Scientist: A lone arginine stands out in a largely hydrophobic site on sepiapterin reductase from Apocrita. Our binder is a nanobody, with each chain numbered sequentially.

The target is: MSIEALSGKVFLLVTGASRGIGRQIAITFGSMLEEGSRVLLLARNKDALQEVAKNIPSKVKVCTISADLNKLTNKTKFEEFLSESLKETTPNAFNRMVLIHNVGSIGNVSQVNDIWDINIWREFYDLNFFIPTVLNTVVMNTFNSKIIKKMVINITSLFGIQAVIGCGQYCSVKAAREMYFKINLKYCSQTVYRNSI

The starting nanobody is: QVQLQESGGGLVQAGGSLRLSCAASGTDSMIIASGWYRQAPGKERELVAGIILGVFTLYADSVKGRFTISRDNAKNTVYLQMNSLKPEDTAVYYCAVRLAGSLRSLFEFNYWGQGTQVTVSS

A model of the two together, with the target as the first chain:
């Protein structure tokens, strides 16, 4: 028994891939991919990413890129990440592209009425909204051929955010991401996957 | 502890339809995969349909085109729509879920329902 959405030559991109659900997705899906498929794993922790990559069968080429997404200022870095992962091949070599957005929040969130520092708000929105949407755009433009079947998954669980009274920062970014992916219906057949934690 | 409650089973004539539901409760952890298994008398339990991350679906060959698995994230419920039912589909149907963990496969389910009987008469 196999997953049809992971059949053929797949390009799989997982953000937040070094731990938690991102790690589990990377290992499990990576283990189901056919030879000729490629995996790009993005997270901050280089050693943890390499540990994840070791758990994916060697017939699948895995590219790990350790990056602090809060420090990215433009799309050029994402284009470089994709170019490195696609070295010696092209996007059109793949039947499918699967993008898993799993970058969590910063994880130290106070009640919203206690968050007056605009830089804390900016960092939170950079990581949880602006960076994912720029990455999504770069990936969609890279894999823009109609022969490539595309699936984008937006993981909405925000690691490290504690539910407190006035959860406006967390709730506001959740609403923004949901609307963004809803508008991208042409390229997204995603179900927003959410848990209460 | 995760609690799984199946419903929607029963007796139906061949060619008919049933919709099974599996509601999950008792967990704050992410349910990353859900599945329906069935066991007919004298046979081994078999995976009928699975869904991972709410969108990656798989089906046993015997049910492709007739059965559809889906998930309602808001209700934390997985469904199995069974159309064009045959007497061979008669079995106890079990819901299973997988929570986040370090297992090698998302199909290594941690929690199981008690089962619901589906009987398809000729």
């Amino acid at each position: 028994m196999s997953i049809e959405a992971l059949s053929g030559k797949v390009f799989l991109l997982v953000t937040g891939a070094s731990r938690g659900i991102g790690r589990q997705i990377a290992i499990t899906f990576g283990s189901m991919l056919e030879e000729g498929s490629r995996v790009l794993l993005l997270a901050r922790n280089k050693d943890a990413l390499q540990e994840v990559a070791k758990n994916i069968p060697s017939k699948v080429k895995v590219c790990t890129i350790s990056a602090d997404l809060n420090k990215l200022t433009n799309k050029t870095k994402f284009e470089e990440f994709l170019s490195e992962s696609l070295k010696e091949t092209t996007p059109n070599a793949f039947n499918r592209m699967v993008l898993i957005h799993n970058v969590g929040s910063i994880g130290n969130v106070s009640q919203v009425n206690d968050i007056w520092d605009i830089n804390i708000w900016r960092e939170f929105y950079d990581l949880n909204f602006f960076i994912p949407t720029v990455l999504n755009t770069v990936v969609m433009n890279t894999f823009n051929s109609k022969i490539i079947k595309k699936m984008v998954i937006n993981i909405t669980s925000l690691f490290g955010i504690q539910a407190v009274i006035g959860c406006g920062q967390y709730c506001s970014v959740k609403a923004a991401r949901e609307m963004y992916f809803k508008i991208n219906l042409k390229y997204c057949s995603q179900t927003v996957y959410r848990n209460s934690i | 502890q995760v609690q799984l409650q199946e419903s929607g089973g029963g007796l139906v004539q061949a060619g008919g339809s049933l919709r099974l539901s599996c509601a999950a409760s008792g967990t704050d952890s992410m349910i990353i995969a859900s599945g329906w298994y069935r066991q007919a008398p004298g046979k081994e339990r078999e995976l009928v349909a699975g869904i991972i991350l709410g969108v990656f679906t798989l089906y046993a060959d015997s049910v492709k085109g007739r059965f559809t698995i889906s998930r309602d994230n808001a209700k934390n419920t997985v469904y199995l729509q069974m159309n064009s039912l045959k007497p061979e589909d008669t079995a106890v149907y079990y819901c299973a879920v997988r929570l986040a963990g370090s297992l090698r496969s998302l199909f290594e389910f941690n929690y199981w329902g008690q089962g619901t009987q589906v009987t398809v008469s000729s």

Colleague: Every structure and outcome here comes from prediction, and none from measurement. The arginine is the target's Arg194. We'll call the best design so far the template.

Scientist: Compare the A100E variant, in CDR3, with the starting design. Which binds more tightly?

Colleague: A100E, by prediction, so it becomes the template. Ala100 only grazes the target's Gln24, whereas the longer, negatively charged Glu100 forms a salt bridge with Arg194, which probably explains the gain.

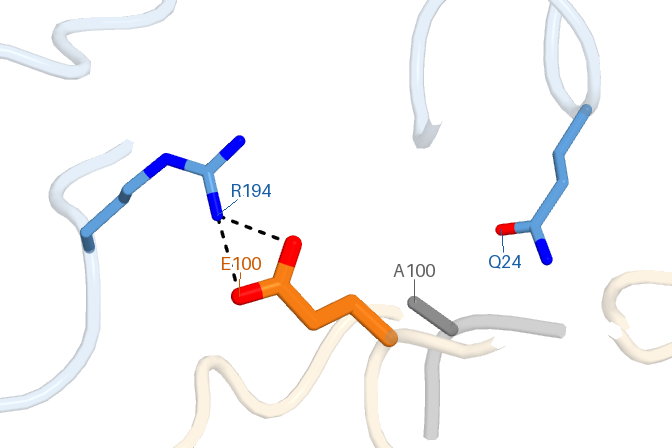
A100E near target Gln24 and Arg194, with the old side chain gray, the new one orange and target residues blue. Throughout, dashed lines are the polar contacts of just the one model drawn; the text counts only contacts that most of the models share.

Scientist: Does R104P/L106M, also in CDR3, tighten or loosen the modelled complex?

Colleague: It loosens it, so the template stays. Position 104 has no stable contact either way. Leu106 rests on the target's Thr28, and Met106 reaches Gln24 and Ile25 too, so contacts don't explain the loss. Proline may constrain the loop, but either mutation could be responsible.

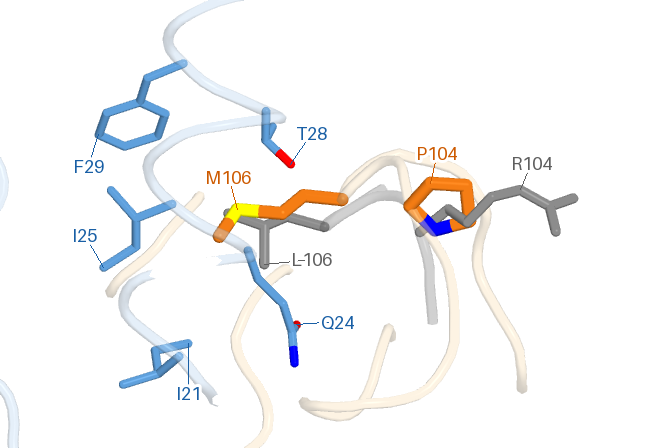
R104P/L106M beside target Ile21, Gln24, Ile25, Thr28 and Phe29.

Scientist: Would I regret ordering S105G/F107L?

Colleague: No, predicted binding improves, and both mutations carry forward. Gly105 gives up serine's faint contact with the target's Thr28, while Leu107 meets Met32 as phenylalanine does. The binder's Arg98 gains a hydrogen bond to Gln24. Perhaps smaller side chains let CDR3 settle, though neither mutation can be credited alone.

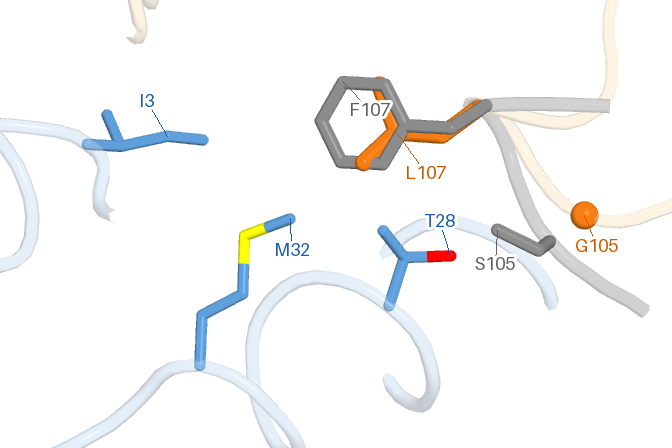
S105G/F107L with target Ile3, Thr28 and Met32.

Scientist: Is F56L, in CDR2, worth synthesizing for tighter binding?

Colleague: No, it is predicted to bind far worse. Phe56 nestles among the target's Ile3, Ala5, Leu6, Phe29, Val98, Met151 and Ile153. Leucine retains only Phe29, Met151 and Ile153. It is hydrophobic too, but apparently too small for this pocket.

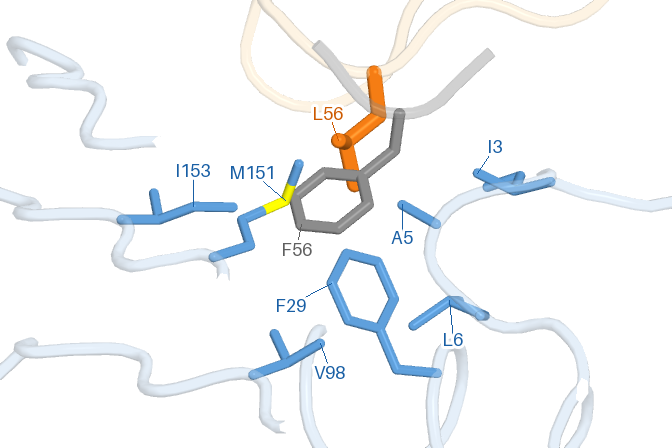
F56L among target Ile3, Ala5, Leu6, Phe29, Val98, Met151 and Ile153.

Scientist: Which binds more tightly, R104K or the template?

Colleague: They look equivalent in the model, so Arg104 stays. Both side chains are positive and merely brush the target's Gln24, so little changes at the interface.

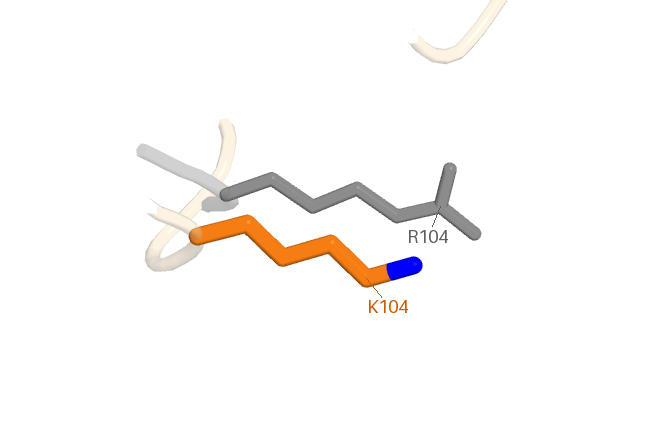
R104K, with no target residue close enough to draw.

Scientist: Does I32L/L106E, spanning CDR1 and CDR3, tighten or loosen the complex?

Colleague: The modelled complex is far looser, with no reliable pose from which to read new contacts. In the template, Ile32 lies against the target's Ile21, and Leu106 against Gln24, Ile25 and Thr28. Burying a charge on that helix could be costly, but the mutations aren't separated here.

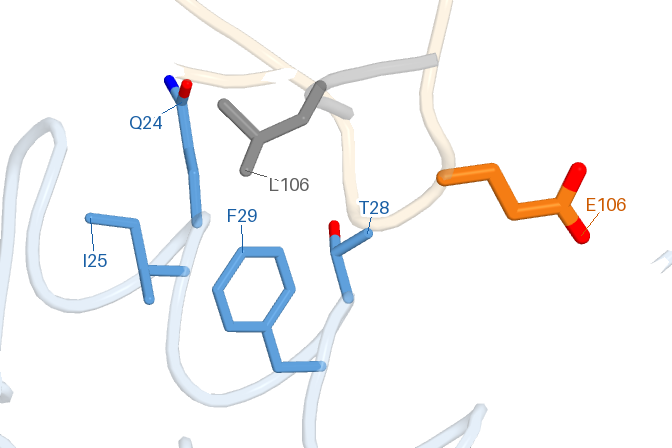
L106E laid onto the earlier design's pose, beside target Gln24, Ile25, Thr28 and Phe29.

Scientist: Is T57N/Y59L, in CDR2, something I'd regret ordering?

Colleague: No, binding is predicted to improve, making this the template. Position 57 skims the target's Ser2, Ile3 and Glu4 before and after. Tyr59 only brushes Met1 and Ser2, but Leu59 forms a backbone-to-backbone hydrogen bond with Ser2. The binder's Leu106 also gains contact with Phe29. Since that bond uses the main chain, any side-chain benefit is presumably indirect.

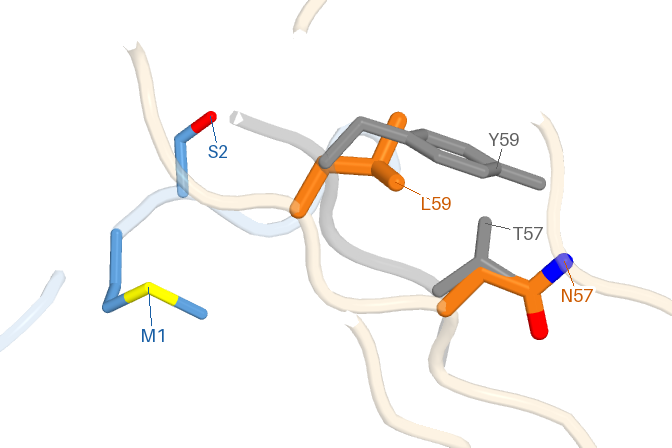
T57N/Y59L next to target Met1 and Ser2.

Scientist: Is L59Y/R104K worth making?

Colleague: No, predicted binding is worse. Restoring Tyr59 loses the backbone bond to the target's Ser2, while position 104 still just grazes Gln24. R104K alone looked neutral earlier, so L59Y is the likelier cause.

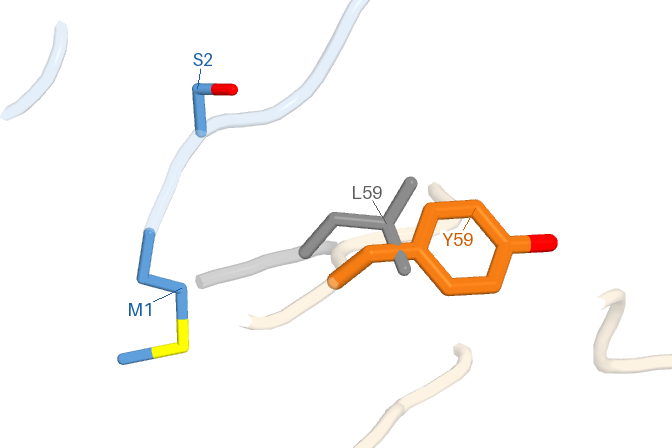
L59Y next to target Met1 and Ser2.

Scientist: Between F56I/L59Y and the template, which binds more tightly?

Colleague: The template, by a wide predicted margin. Ile56 loses the target's Leu6, Val98 and Ile153, and the binder's Leu107 leaves Thr28. New backbone hydrogen bonds from binder Asp28, Gly101 and Leu106 don't compensate. Tyr59 keeps the Ser2 bond here, so that bond doesn't require leucine, and the underfilled pocket is the stronger suspect.

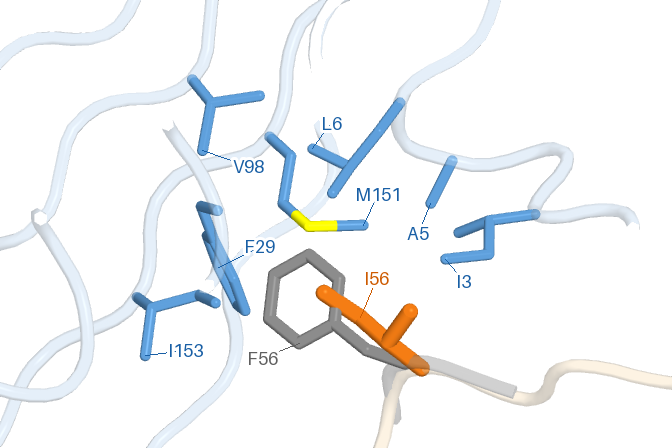
F56I among target Ile3, Ala5, Leu6, Phe29, Val98, Met151 and Ile153.

Scientist: What does F56I/E108S do to the modelled complex?

Colleague: It loosens it greatly. Ile56 holds only the target's Ala5, Phe29 and Met151, and the binder's Leu107 again leaves Thr28. Position 108, in CDR3, makes no lasting contact as either residue. Together with F56L, this suggests the pocket needs phenylalanine's broad ring.

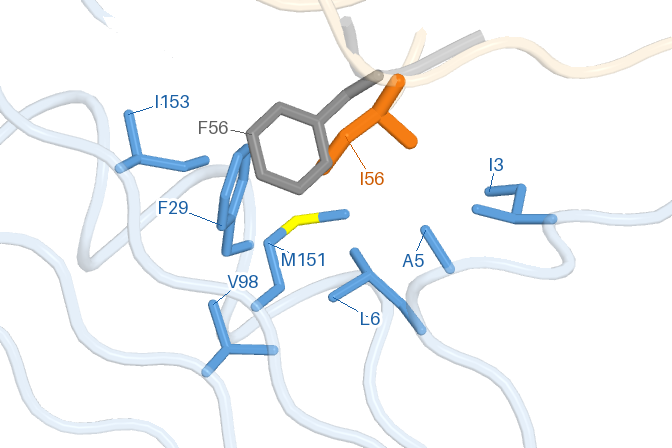
F56I with target Ile3, Ala5, Leu6, Phe29, Val98, Met151 and Ile153.

Scientist: Would I regret ordering I32L alone?

Colleague: Probably, as predicted binding gets worse. Leu32 sits against the target's Ile21, which Ile32 now only grazes. The binder's Leu106 gains a backbone hydrogen bond to Thr28 but loses Phe29, and Leu107 gains Met32. These contacts don't readily explain the decline. It is milder than with I32L/L106E, hinting that Glu106 added harm there.

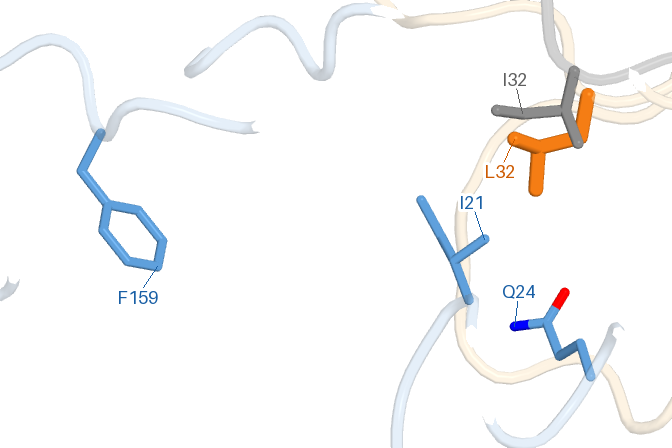
I32L near target Ile21, Gln24 and Phe159.

Scientist: Is N57P worth synthesizing?

Colleague: No, it is expected to bind far worse. Proline skims the same target residues as asparagine, but the binder's Leu59 loses its bond to Ser2, Leu106 loses Phe29, and Leu107 loses Thr28. Proline restricts the backbone and lacks an amide hydrogen, so it may distort CDR2 right beside Phe56.

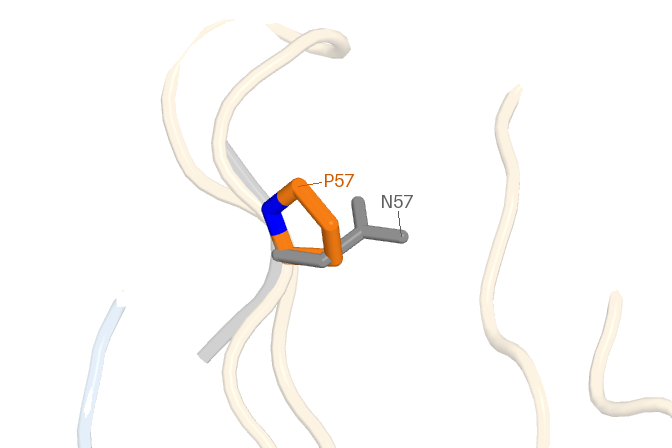
N57P, with no target residue near enough to show.

Scientist: How does N57P/L59Y compare with the template?

Colleague: Its predicted binding is far weaker. Position 57 keeps its light contacts, but Tyr59 lacks the bond to the target's Ser2, and the CDR3 contacts with Phe29 and Thr28 go again. Proline alone does similar damage, and tyrosine offers no rescue.

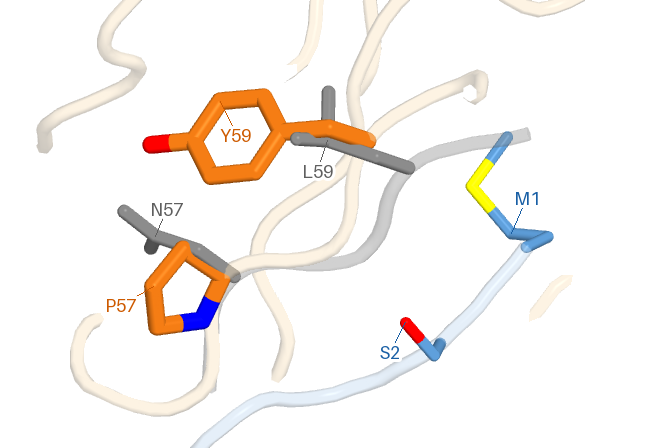
N57P/L59Y beside target Met1 and Ser2.

Scientist: Does I32D/L103T tighten or loosen the complex?

Colleague: It tightens it in the model, and becomes the template. Asp32 trades a glancing contact with the target's Ile21 for a salt bridge with Arg194. The binder's Glu100 gains hydrogen bonds to Asn195, including its backbone. There are costs: binder residues 103 and 98 lose hydrogen bonds to Gln24, Leu106 loses Phe29, and Arg98 nears the like-charged Arg194. The added acid plausibly outweighs these, though its effect isn't isolated.

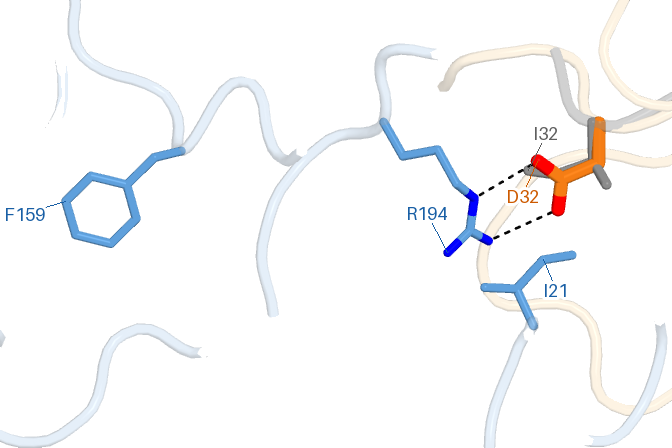
I32D with target Ile21, Phe159 and Arg194.

Scientist: Would I regret ordering N57M?

Colleague: Not really, but predicted binding is about the same, so Asn57 stays. Methionine also just brushes the target's Ser2, Ile3 and Glu4. Given the proline results, backbone shape seems to matter more here than side-chain polarity.

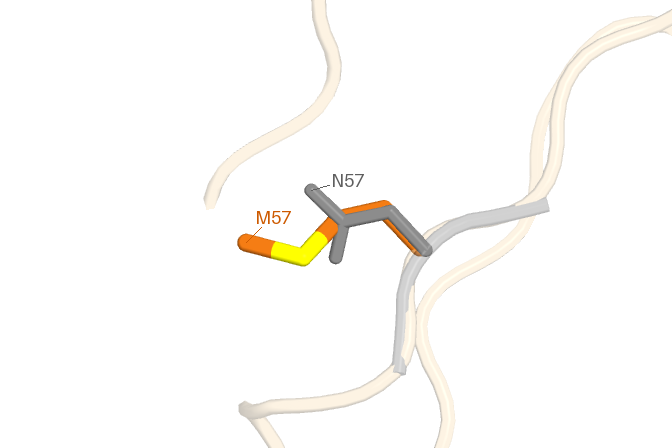
N57M, with no target residue within drawing range.

Scientist: Is S29Y/L58E, in CDR1 and CDR2, worth making?

Colleague: No, the prediction is weaker binding. Tyr29 swaps serine's slight contact with the target's Asn195 for packing against Phe159. Leu58 lies against Met1 and Ile3, whereas Glu58 meets Met1 and Ser2 and hydrogen-bonds to Ile3's backbone. Although the binder's Phe56 gains Leu6 and Arg98 moves off Arg194, Leu59 loses its Ser2 bond and Glu100 a bond to Asn195. Charge may suit position 58's hydrophobic neighbours poorly, but Tyr29 could also be responsible.

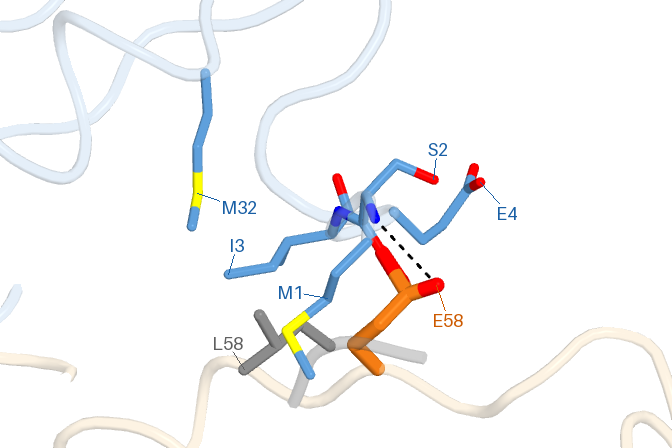
L58E beside target Met1, Ser2, Ile3, Glu4 and Met32.

Scientist: Which binds more tightly, T103F/L107F or the template?

Colleague: The template, according to the model. Thr103 only grazes the target's Gln24, while Phe103 reaches Ile21, Val192 and Arg194. Position 107 meets Thr28 either way. The pose shifts, adding contacts from binder Leu53, Val55 and Leu106 and parting Arg98 from Arg194. However, Asp32 loses its salt bridge and Glu100 its bond to Asn195's backbone. The extra bulk seems to displace more valuable polar contacts.

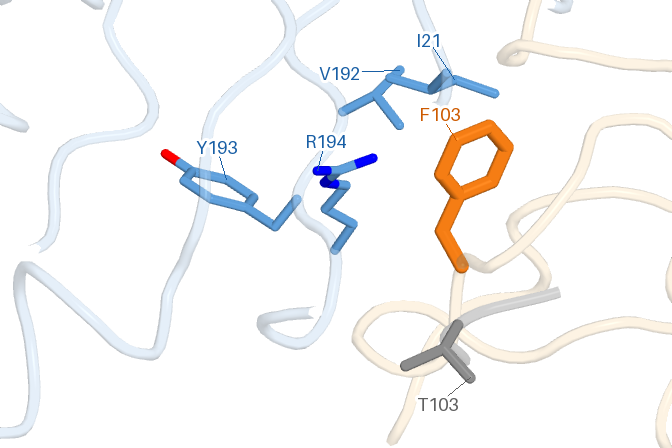
T103F with the old binder laid onto the new pose, near target Ile21, Val192, Tyr193 and Arg194.

Scientist: So which design is best overall?

Colleague: The one carrying I32D/T57N/Y59L/A100E/L103T/S105G/F107L. It is predicted to bind far better than the start, with a confidently modelled interface.

Its sequence is: QVQLQESGGGLVQAGGSLRLSCAASGTDSMIDASGWYRQAPGKERELVAGIILGVFNLLADSVKGRFTISRDNAKNTVYLQMNSLKPEDTAVYYCAVRLEGSTRGLLEFNYWGQGTQVTVSS

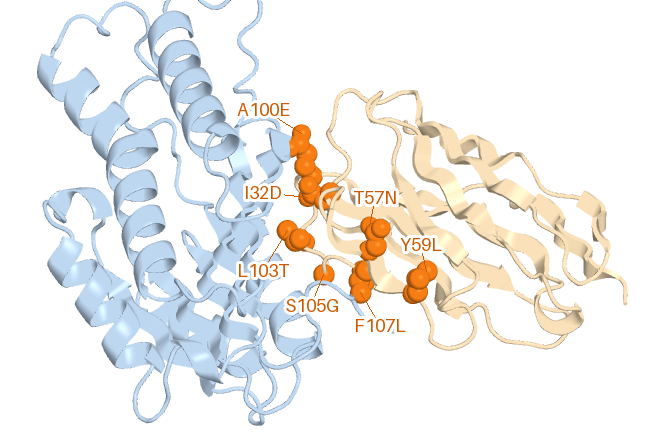
The whole final complex, with the target pale blue, the binder pale orange and side chains that differ from the start as orange spheres.

Scientist: What does this target want from a binder?

Colleague: The predictions favor a hydrophobic core with an acidic edge. The binder's Phe56 fills the pocket around the target's Phe29, Met151 and Ile153. Leucines at binder positions 53 and 106 cover the helix bearing Ile25, Leu107 meets Thr28, and Leu58 lies against Met1 and Ile3. The main chain of binder Leu59 bonds to Ser2, while the acids Asp32 and Glu100 engage Arg194 and Asn195.

They disfavor smaller aliphatic residues at binder position 56, proline at 57 and leucine at 32. With less certainty, since these come in pairs, they argue against tyrosine at 59, acids at 58 or 106, and added bulk in CDR3 that pulls the binder's acids from their partners.